Client: The target is a response regulator from Desulfobulbaceae.

Target sequence: MLKILVVDDDAANCLLLRAHLENYGKSEIADNGEEALEAVKHSLDIGEPYDLICLDIMMPMMDGNETLRNIRDMEEDAKNSGISQSPSKIIMTTALGDIKTVFESYDNLCDAYLQKPIKKAALLKALVELKLIHNANKPQTK

Starting minibinder: MSEITEAIKKESIERYNAEGHEGLGFTILILVAARYLKELPPSKITEEEREKIIQEIIELAREAVKADQ

Here is the predicted structure of the unmutated complex.
């Protein structure tokens, strides 16, 4: 079961992603970038890092690109302090009209992009491609 | 469509096909586009050219989303 953080200031998007992911892990919710950073810091402090972070790019105050950079900085600091971990897989979520923001501060820090509204099939395909789950729809049966 | 956008599209399709898929994938398009645009600082293209390329990429992304449904 995956440890998952969903970061989006729209509660409907958070509920949608939680529903899509309910059979694959426990989804915790942050509704802004600062709340997300607090959750990630806590997870690293207790040695239970998130496996997956779904991160909205357009949020008030601290946008997803800034949040992403801060998360990666925290992960690097934890690694340098001798806390062994794999970095979280981070999927950025974006509306098509917000794609310009991706290009304004792209630093190759995330693992995938998905277009909102997030379709279950697209999300699960991304999880398979990131090797977070083995099979998107069902166990292999013969 | 600009030469740069055509190159982005071509590379995106090639990488998506190499992964065993058909057409144009959203993640690969965004990653390839981001890399190309990072290599084109203001000394290499005007802001107007950059904006035109971004608009063309947005239209390709719209097509990729429709095809991926």
């Amino acid at each position: 079961m995956l440890k998952i953080l969903v970061v989006d200031d729209d509660a409907a998007n958070c509920l949608l992603l939680r529903a899509h992911l309910e059979n694959y892990g426990k989804s915790e919710i942050a509704d802004n970038g600062e709340e997300a950073l607090e959750a990630v810091k806590h997870s690293l402090d207790i040695g239970e890092p998130y496996d997956l972070i779904c991160l909205d790019i357009m949020m008030p105050m601290m946008d997803g690109n800034e949040t992403l950079r801060n998360i990666r900085d925290m992960e690097e600091d934890a690694k340098n302090s001798g806390i062994s971990q794999s970095p979280s897989k981070i999927i950025m979520t974006t509306a098509l009209g917000d794609i310009k923001t991706v290009f304004e501060s792209y630093d190759n820090l995330c693992d995938a992009y998905l277009q909102k509204p997030i379709k279950k099939a697209a999300l699960l395909k991304a999880l398979v491609e990131l090797k977070l789950i083995h099979n998107a729809n069902k166990p292999q049966t013969k | 469509m600009s030469e740069i956008t055509e190159a982005i599209k071509k590379e995106s399709i090639e990488r998506y096909n190499a992964e065993g898929h058909e057409g144009l994938g959203f993640t690969i398009l965004i990653l390839v586009a981001a890399r190309y645009l990072k290599e084109l600082p203001p000394s290499k293209i005007t802001e107007e050219e950059r904006e035109k390329i971004i608009q063309e990429i947005i239209e390709l992304a719209r097509e990729a989303v429709k095809a991926d449904q």

Consultant: Every structure and binding effect here is a computed prediction, presumably a reasonable guess, but never a measurement.

Client: Binder L31, in helix 2, packs against target Y106 and Y113. If L31R were the only change, would predicted binding stay the same?

Consultant: Yes, about the same. R31 hydrogen-bonds to the backbone of target C110 and D111, but the leucine's packing is lost, as is binder I54's contact with target F103. Gains and losses may cancel. The starting design remains the incumbent, the best so far.

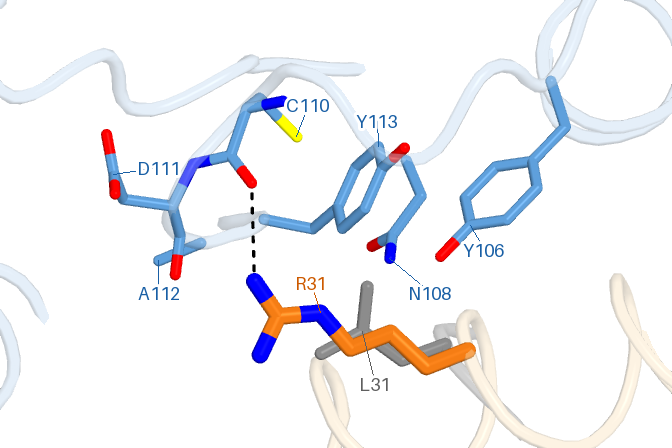
L31R near target Y106, C110, D111 and Y113, with the old side chain gray, the new one orange and target residues blue. These views use one predicted model apiece and draw its polar contacts as dashes; the text counts only contacts that most of the models share.

Client: Binder A34, in helix 2, rests on target F103 and Y106, while R50, in helix 3, only grazes F103. Do A34R and R50E together help or hurt predicted binding?

Consultant: They hurt badly, leaving no reliable pose. Arginine may be too bulky for alanine's place against the rings, but the charge reversal at 50 could also be responsible.

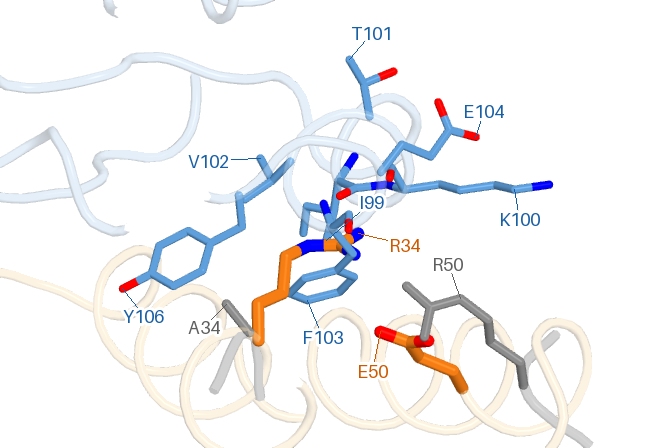
A34R and R50E overlaid on the earlier pose, near target F103 and Y106.

Client: Binder V65, in helix 3, touches target Q115. Is the predicted effect of V65A enhancing, neutral or detrimental?

Consultant: Neutral, so the incumbent stays. Alanine still touches Q115, suggesting that valine's extra methyl groups add little.

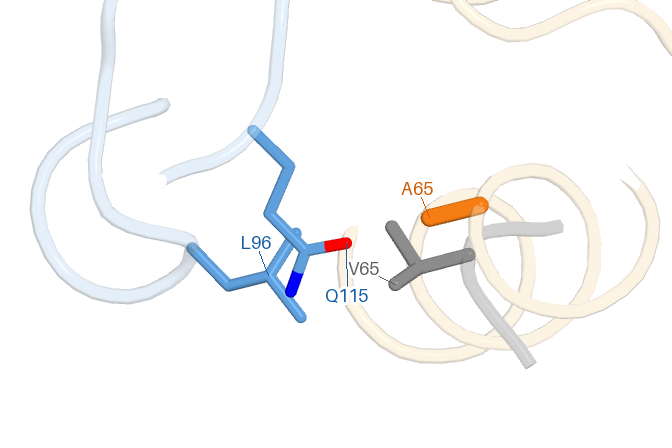
V65A beside target L96 and Q115.

Client: Binder A33, in helix 2, sits against target F103. With A33Q alone, would modelled binding be unchanged?

Consultant: No, it would fall sharply, with no dependable placement of the binder. A methyl group fits closely against the ring, where a longer, polar glutamine probably lacks room.

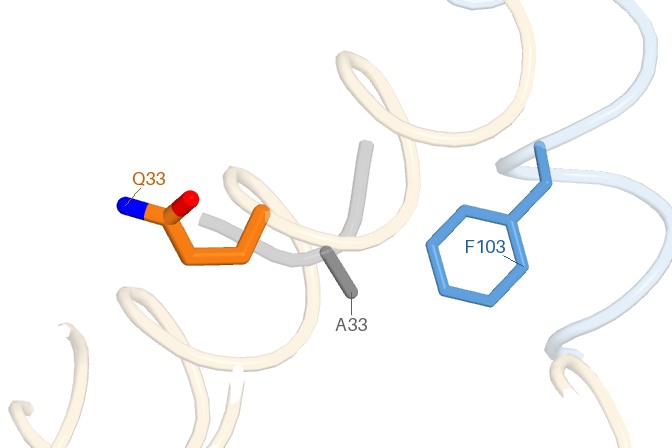
A33Q overlaid on the earlier pose, beside target F103.

Client: Binder I30, also in helix 2, contacts target I99, F103 and Y113. Say whether I30Y should help or hurt.

Consultant: It is predicted to hurt greatly, and no convincing complex forms. Isoleucine nestles among those hydrophobic side chains, and a large, rigid tyrosine likely cannot fit the same space.

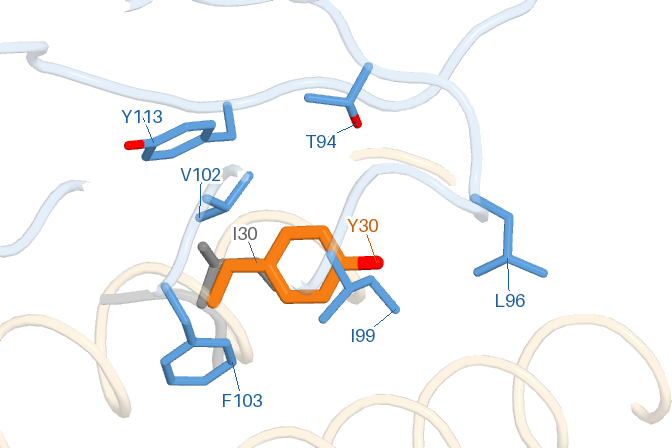
I30Y among target I99, F103 and Y113.

Client: Binder L37, in helix 2, leans on target F103, and V65 on target Q115. How would you classify L37K with V65L?

Consultant: Strongly detrimental in the prediction, with no trustworthy pose. Putting a charge beside F103 is a plausible cause, though this variant cannot separate it from the larger side chain at 65.

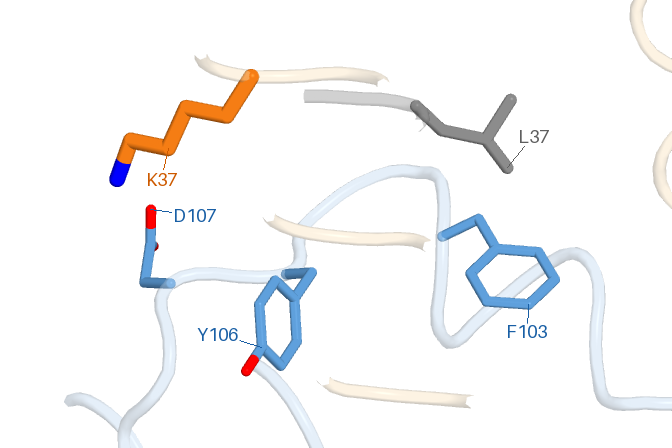
L37K overlaid on the earlier pose, near target F103, Y106 and D107.

Client: Binder F26, in helix 2, lies against target T94, L96, I99, Y113, L114 and Q115. I54, in helix 3, meets target K100 and F103. Would predicted binding stay the same with F26T and I54L?

Consultant: No, it would drop steeply, and the binder has no clear position. Threonine probably leaves much of phenylalanine's pocket empty, but either substitution could account for the loss.

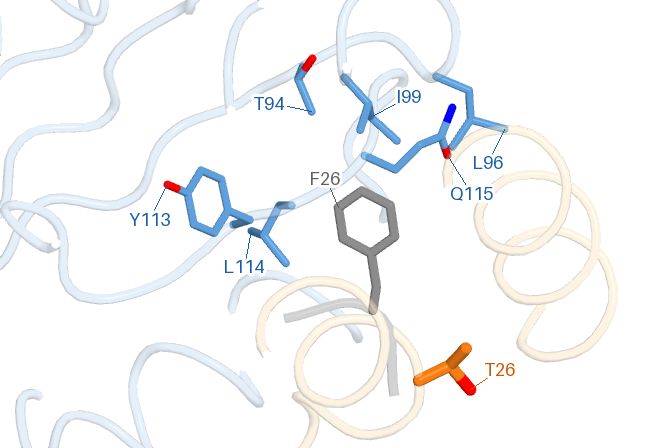
F26T overlaid on the earlier pose, among target T94, L96, I99, Y113, L114 and Q115.

Client: Binder I58, in helix 3, packs against target I99. Does I58K help or hurt in the model?

Consultant: It helps, and this variant becomes the incumbent. K58 still packs against I99, so the contacts don't explain the gain. Perhaps lysine suits an interface edge, its hydrocarbon stem covering I99 while its charge reaches water.

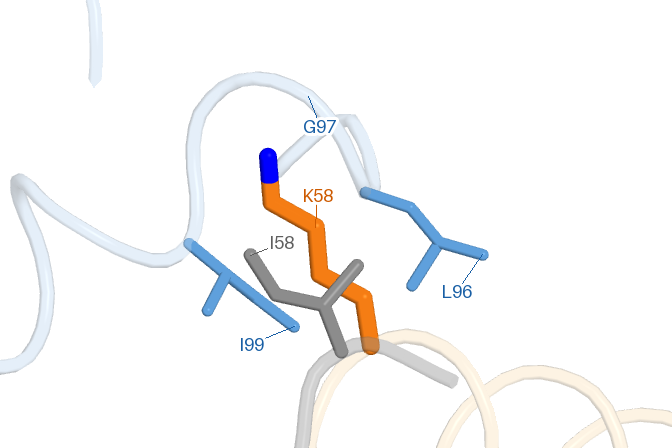
I58K near target L96, G97 and I99.

Client: Back to binder L31, against target Y106 and Y113. Is L31V expected to be enhancing, neutral or detrimental?

Consultant: Severely detrimental, without a credible pose. Since both leucine and arginine are tolerated, reach may matter here. Valine is shorter, and its branching next to the backbone also suits a helix less well.

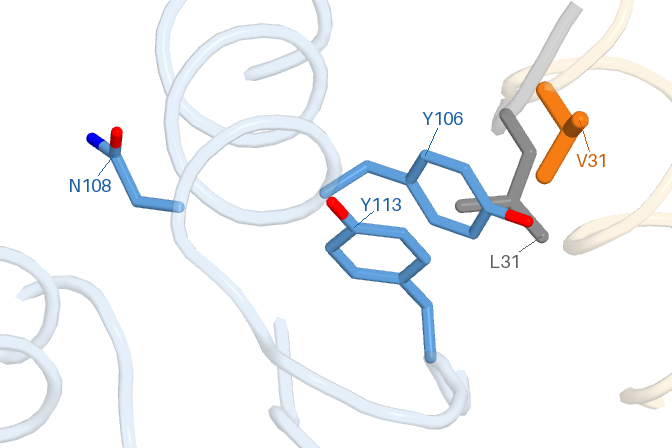
L31V near target Y106, N108 and Y113.

Client: Binder E22, in the loop before helix 2, has no consistent target contact. Would E22F alone leave predicted binding unchanged?

Consultant: No, it would decrease greatly, with no settled pose. The contacts offer no explanation. An exposed aromatic ring might disturb the loop, or the negative charge might matter.

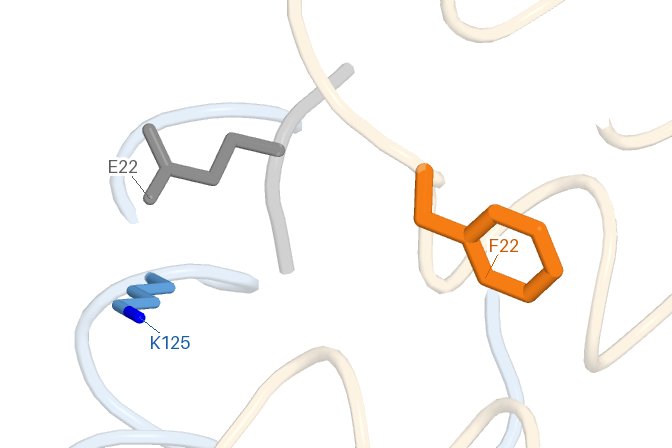
E22F overlaid on the earlier pose, near target K125.

Client: Binder I54 packs against target K100 and F103. Does I54L by itself help or hurt?

Consultant: It hurts predicted binding badly, and the complex becomes uncertain. Leucine has the same size but branches differently, so shape seems to matter. This substitution could alone explain the earlier loss with F26T.

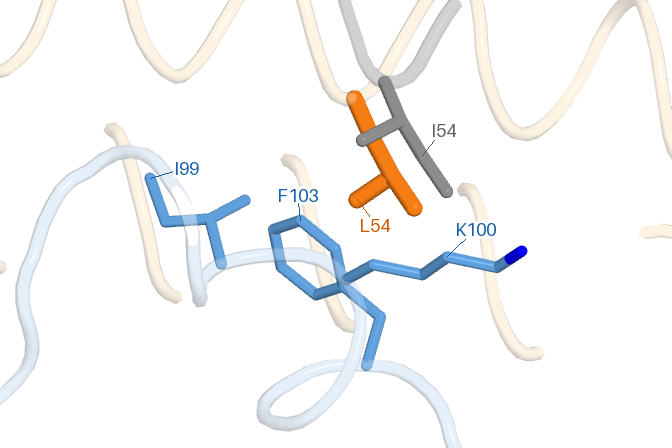
I54L overlaid on the earlier pose, near target I99, K100 and F103.

Client: Binder L31 contacts target Y106 and Y113, and A34 contacts target F103 and Y106. Classify the predicted effect of L31K with A34G.

Consultant: Strongly enhancing, and both join I58K in the new incumbent. K31 keeps the packing on Y113 and hydrogen-bonds to target N108 and the backbone of C110, with a backbone hydrogen bond involving Y106 too. G34 only brushes F103 and Y106. Lysine appears to combine leucine's packing with arginine's polar reach, and glycine may make room, but neither substitution is tested alone.

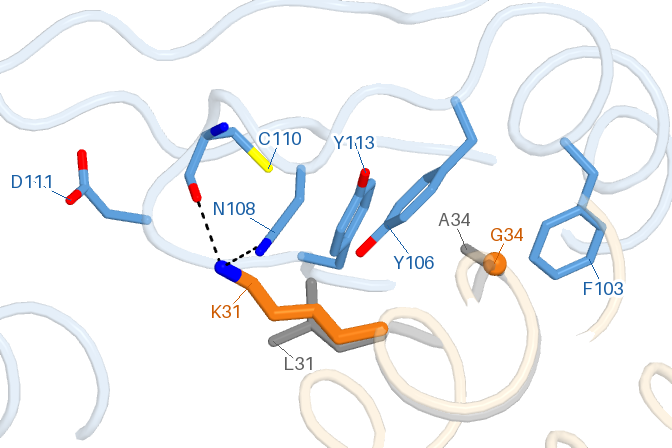
L31K and A34G near target F103, Y106, N108, C110 and Y113.

Client: In this incumbent, binder F26 contacts target T94, L96, Y113, L114 and Q115, and L37 contacts target F103. With F26V and L37V, would modelled binding hold steady?

Consultant: No, it would be far weaker, with no reliable arrangement. Both substitutions keep hydrophobicity but shrink the side chain, probably leaving gaps. Their separate shares are unknown.

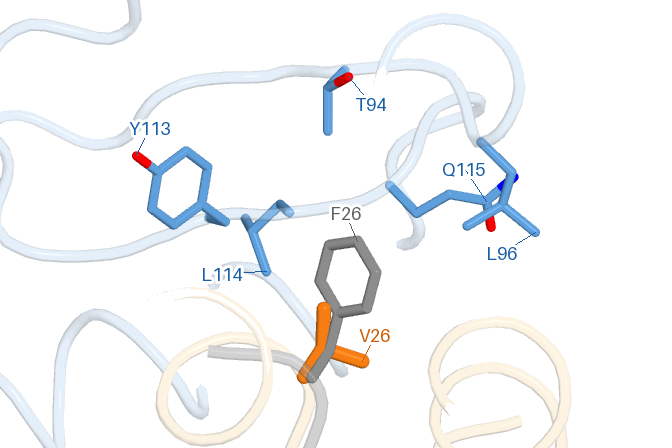
F26V among target T94, L96, Y113, L114 and Q115.

Client: Binder L37 rests on target F103. Say whether L37Q alone is expected to help or hurt.

Consultant: It hurts considerably, leaving no convincing predicted complex. A polar amide is probably a poor cover for the ring. Together with the lysine and valine variants, this suggests that the position needs both leucine's reach and its hydrophobicity.

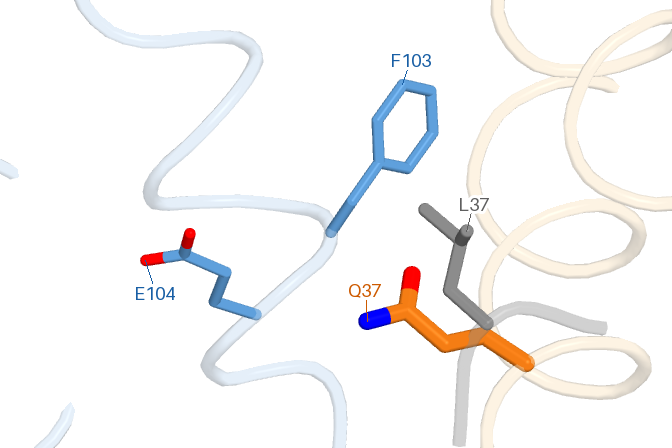
L37Q near target F103 and E104.

Client: Binder K58 now lies against target L96 and I99. Is K58G enhancing, neutral or detrimental to predicted affinity?

Consultant: Detrimental, so lysine stays. G58 scarcely reaches I99, although binder I54 gains contact with target F103. Removing the side chain likely uncovers the hydrophobic edge, and glycine may loosen helix 3.

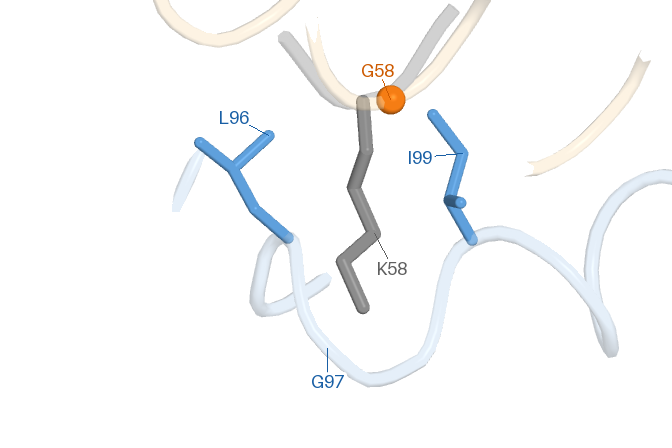
K58G near target L96, G97 and I99.

Client: Binder H21, in the loop before helix 2, makes only glancing contact with target E129. If H21P were the only difference from the incumbent, would predicted binding stay the same?

Consultant: No, it would increase, and the substitution is kept. P21 itself only skims target K125, but binder G23 gains a backbone hydrogen bond to K125, and binder L24 packs against that lysine. Proline may hold the loop in a favorable shape. That apparently outweighs binder R62 losing contact with target L96, and binder E19 approaching the like-charged target E129.

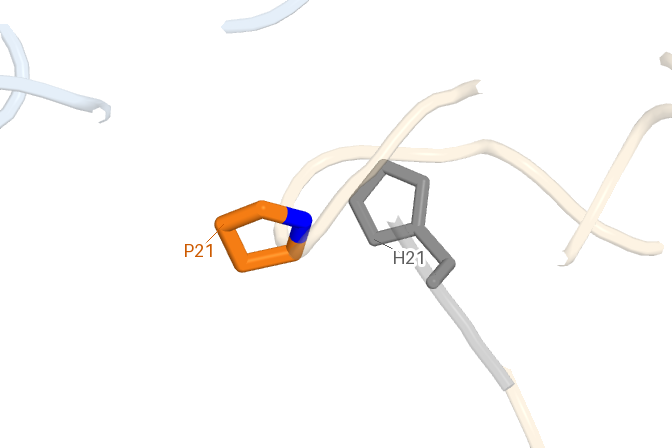
H21P with the old binder overlaid on the new pose, and no target residue close enough to be drawn.

Client: Which design comes out best overall?

Consultant: The one carrying H21P, L31K, A34G and I58K. Its predicted binding is far better than the starting design's, and its modelled interface is confident.

Final sequence: MSEITEAIKKESIERYNAEGPEGLGFTILIKVAGRYLKELPPSKITEEEREKIIQEIKELAREAVKADQ

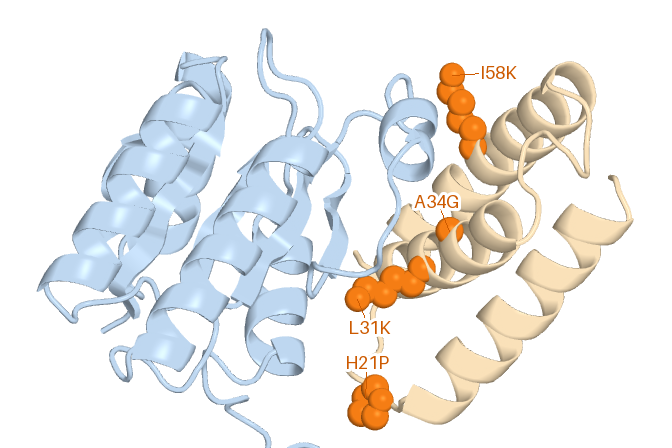
The final complex, with the target pale blue, the binder pale orange and side chains that differ from the start as orange spheres.

Client: What does this target want from a binder?

Consultant: The predictions favor a closely fitted hydrophobic core. Binder F26 fills the site lined by target T94, L96, I99, Y113, L114 and Q115, although it is never substituted alone. Binder I30, A33, L37, I54 and I57 surround target F103. The favored side chains are isoleucine at 30 and 54, something small at 33, and leucine at 37.

Around that core, the predictions favor lysine at binder position 31, paired with glycine at 34, to pack on target Y113 and hydrogen-bond to the Y106 to C110 loop. They also favor lysine at 58, though it has no steady target contact in the final model, and proline at 21, which may present the loop to target K125. Binder E47 and E51 form salt bridges with target K100, and binder D68 with target K125, but those remain untested. Position 65 accepts alanine as well as valine.

The predictions argue against extra bulk at 30 or 33, polar groups at 37, valine at 31, glycine at 58 and phenylalanine at 22. Near target F103, even exchanging binder I54 for leucine is predicted to be costly.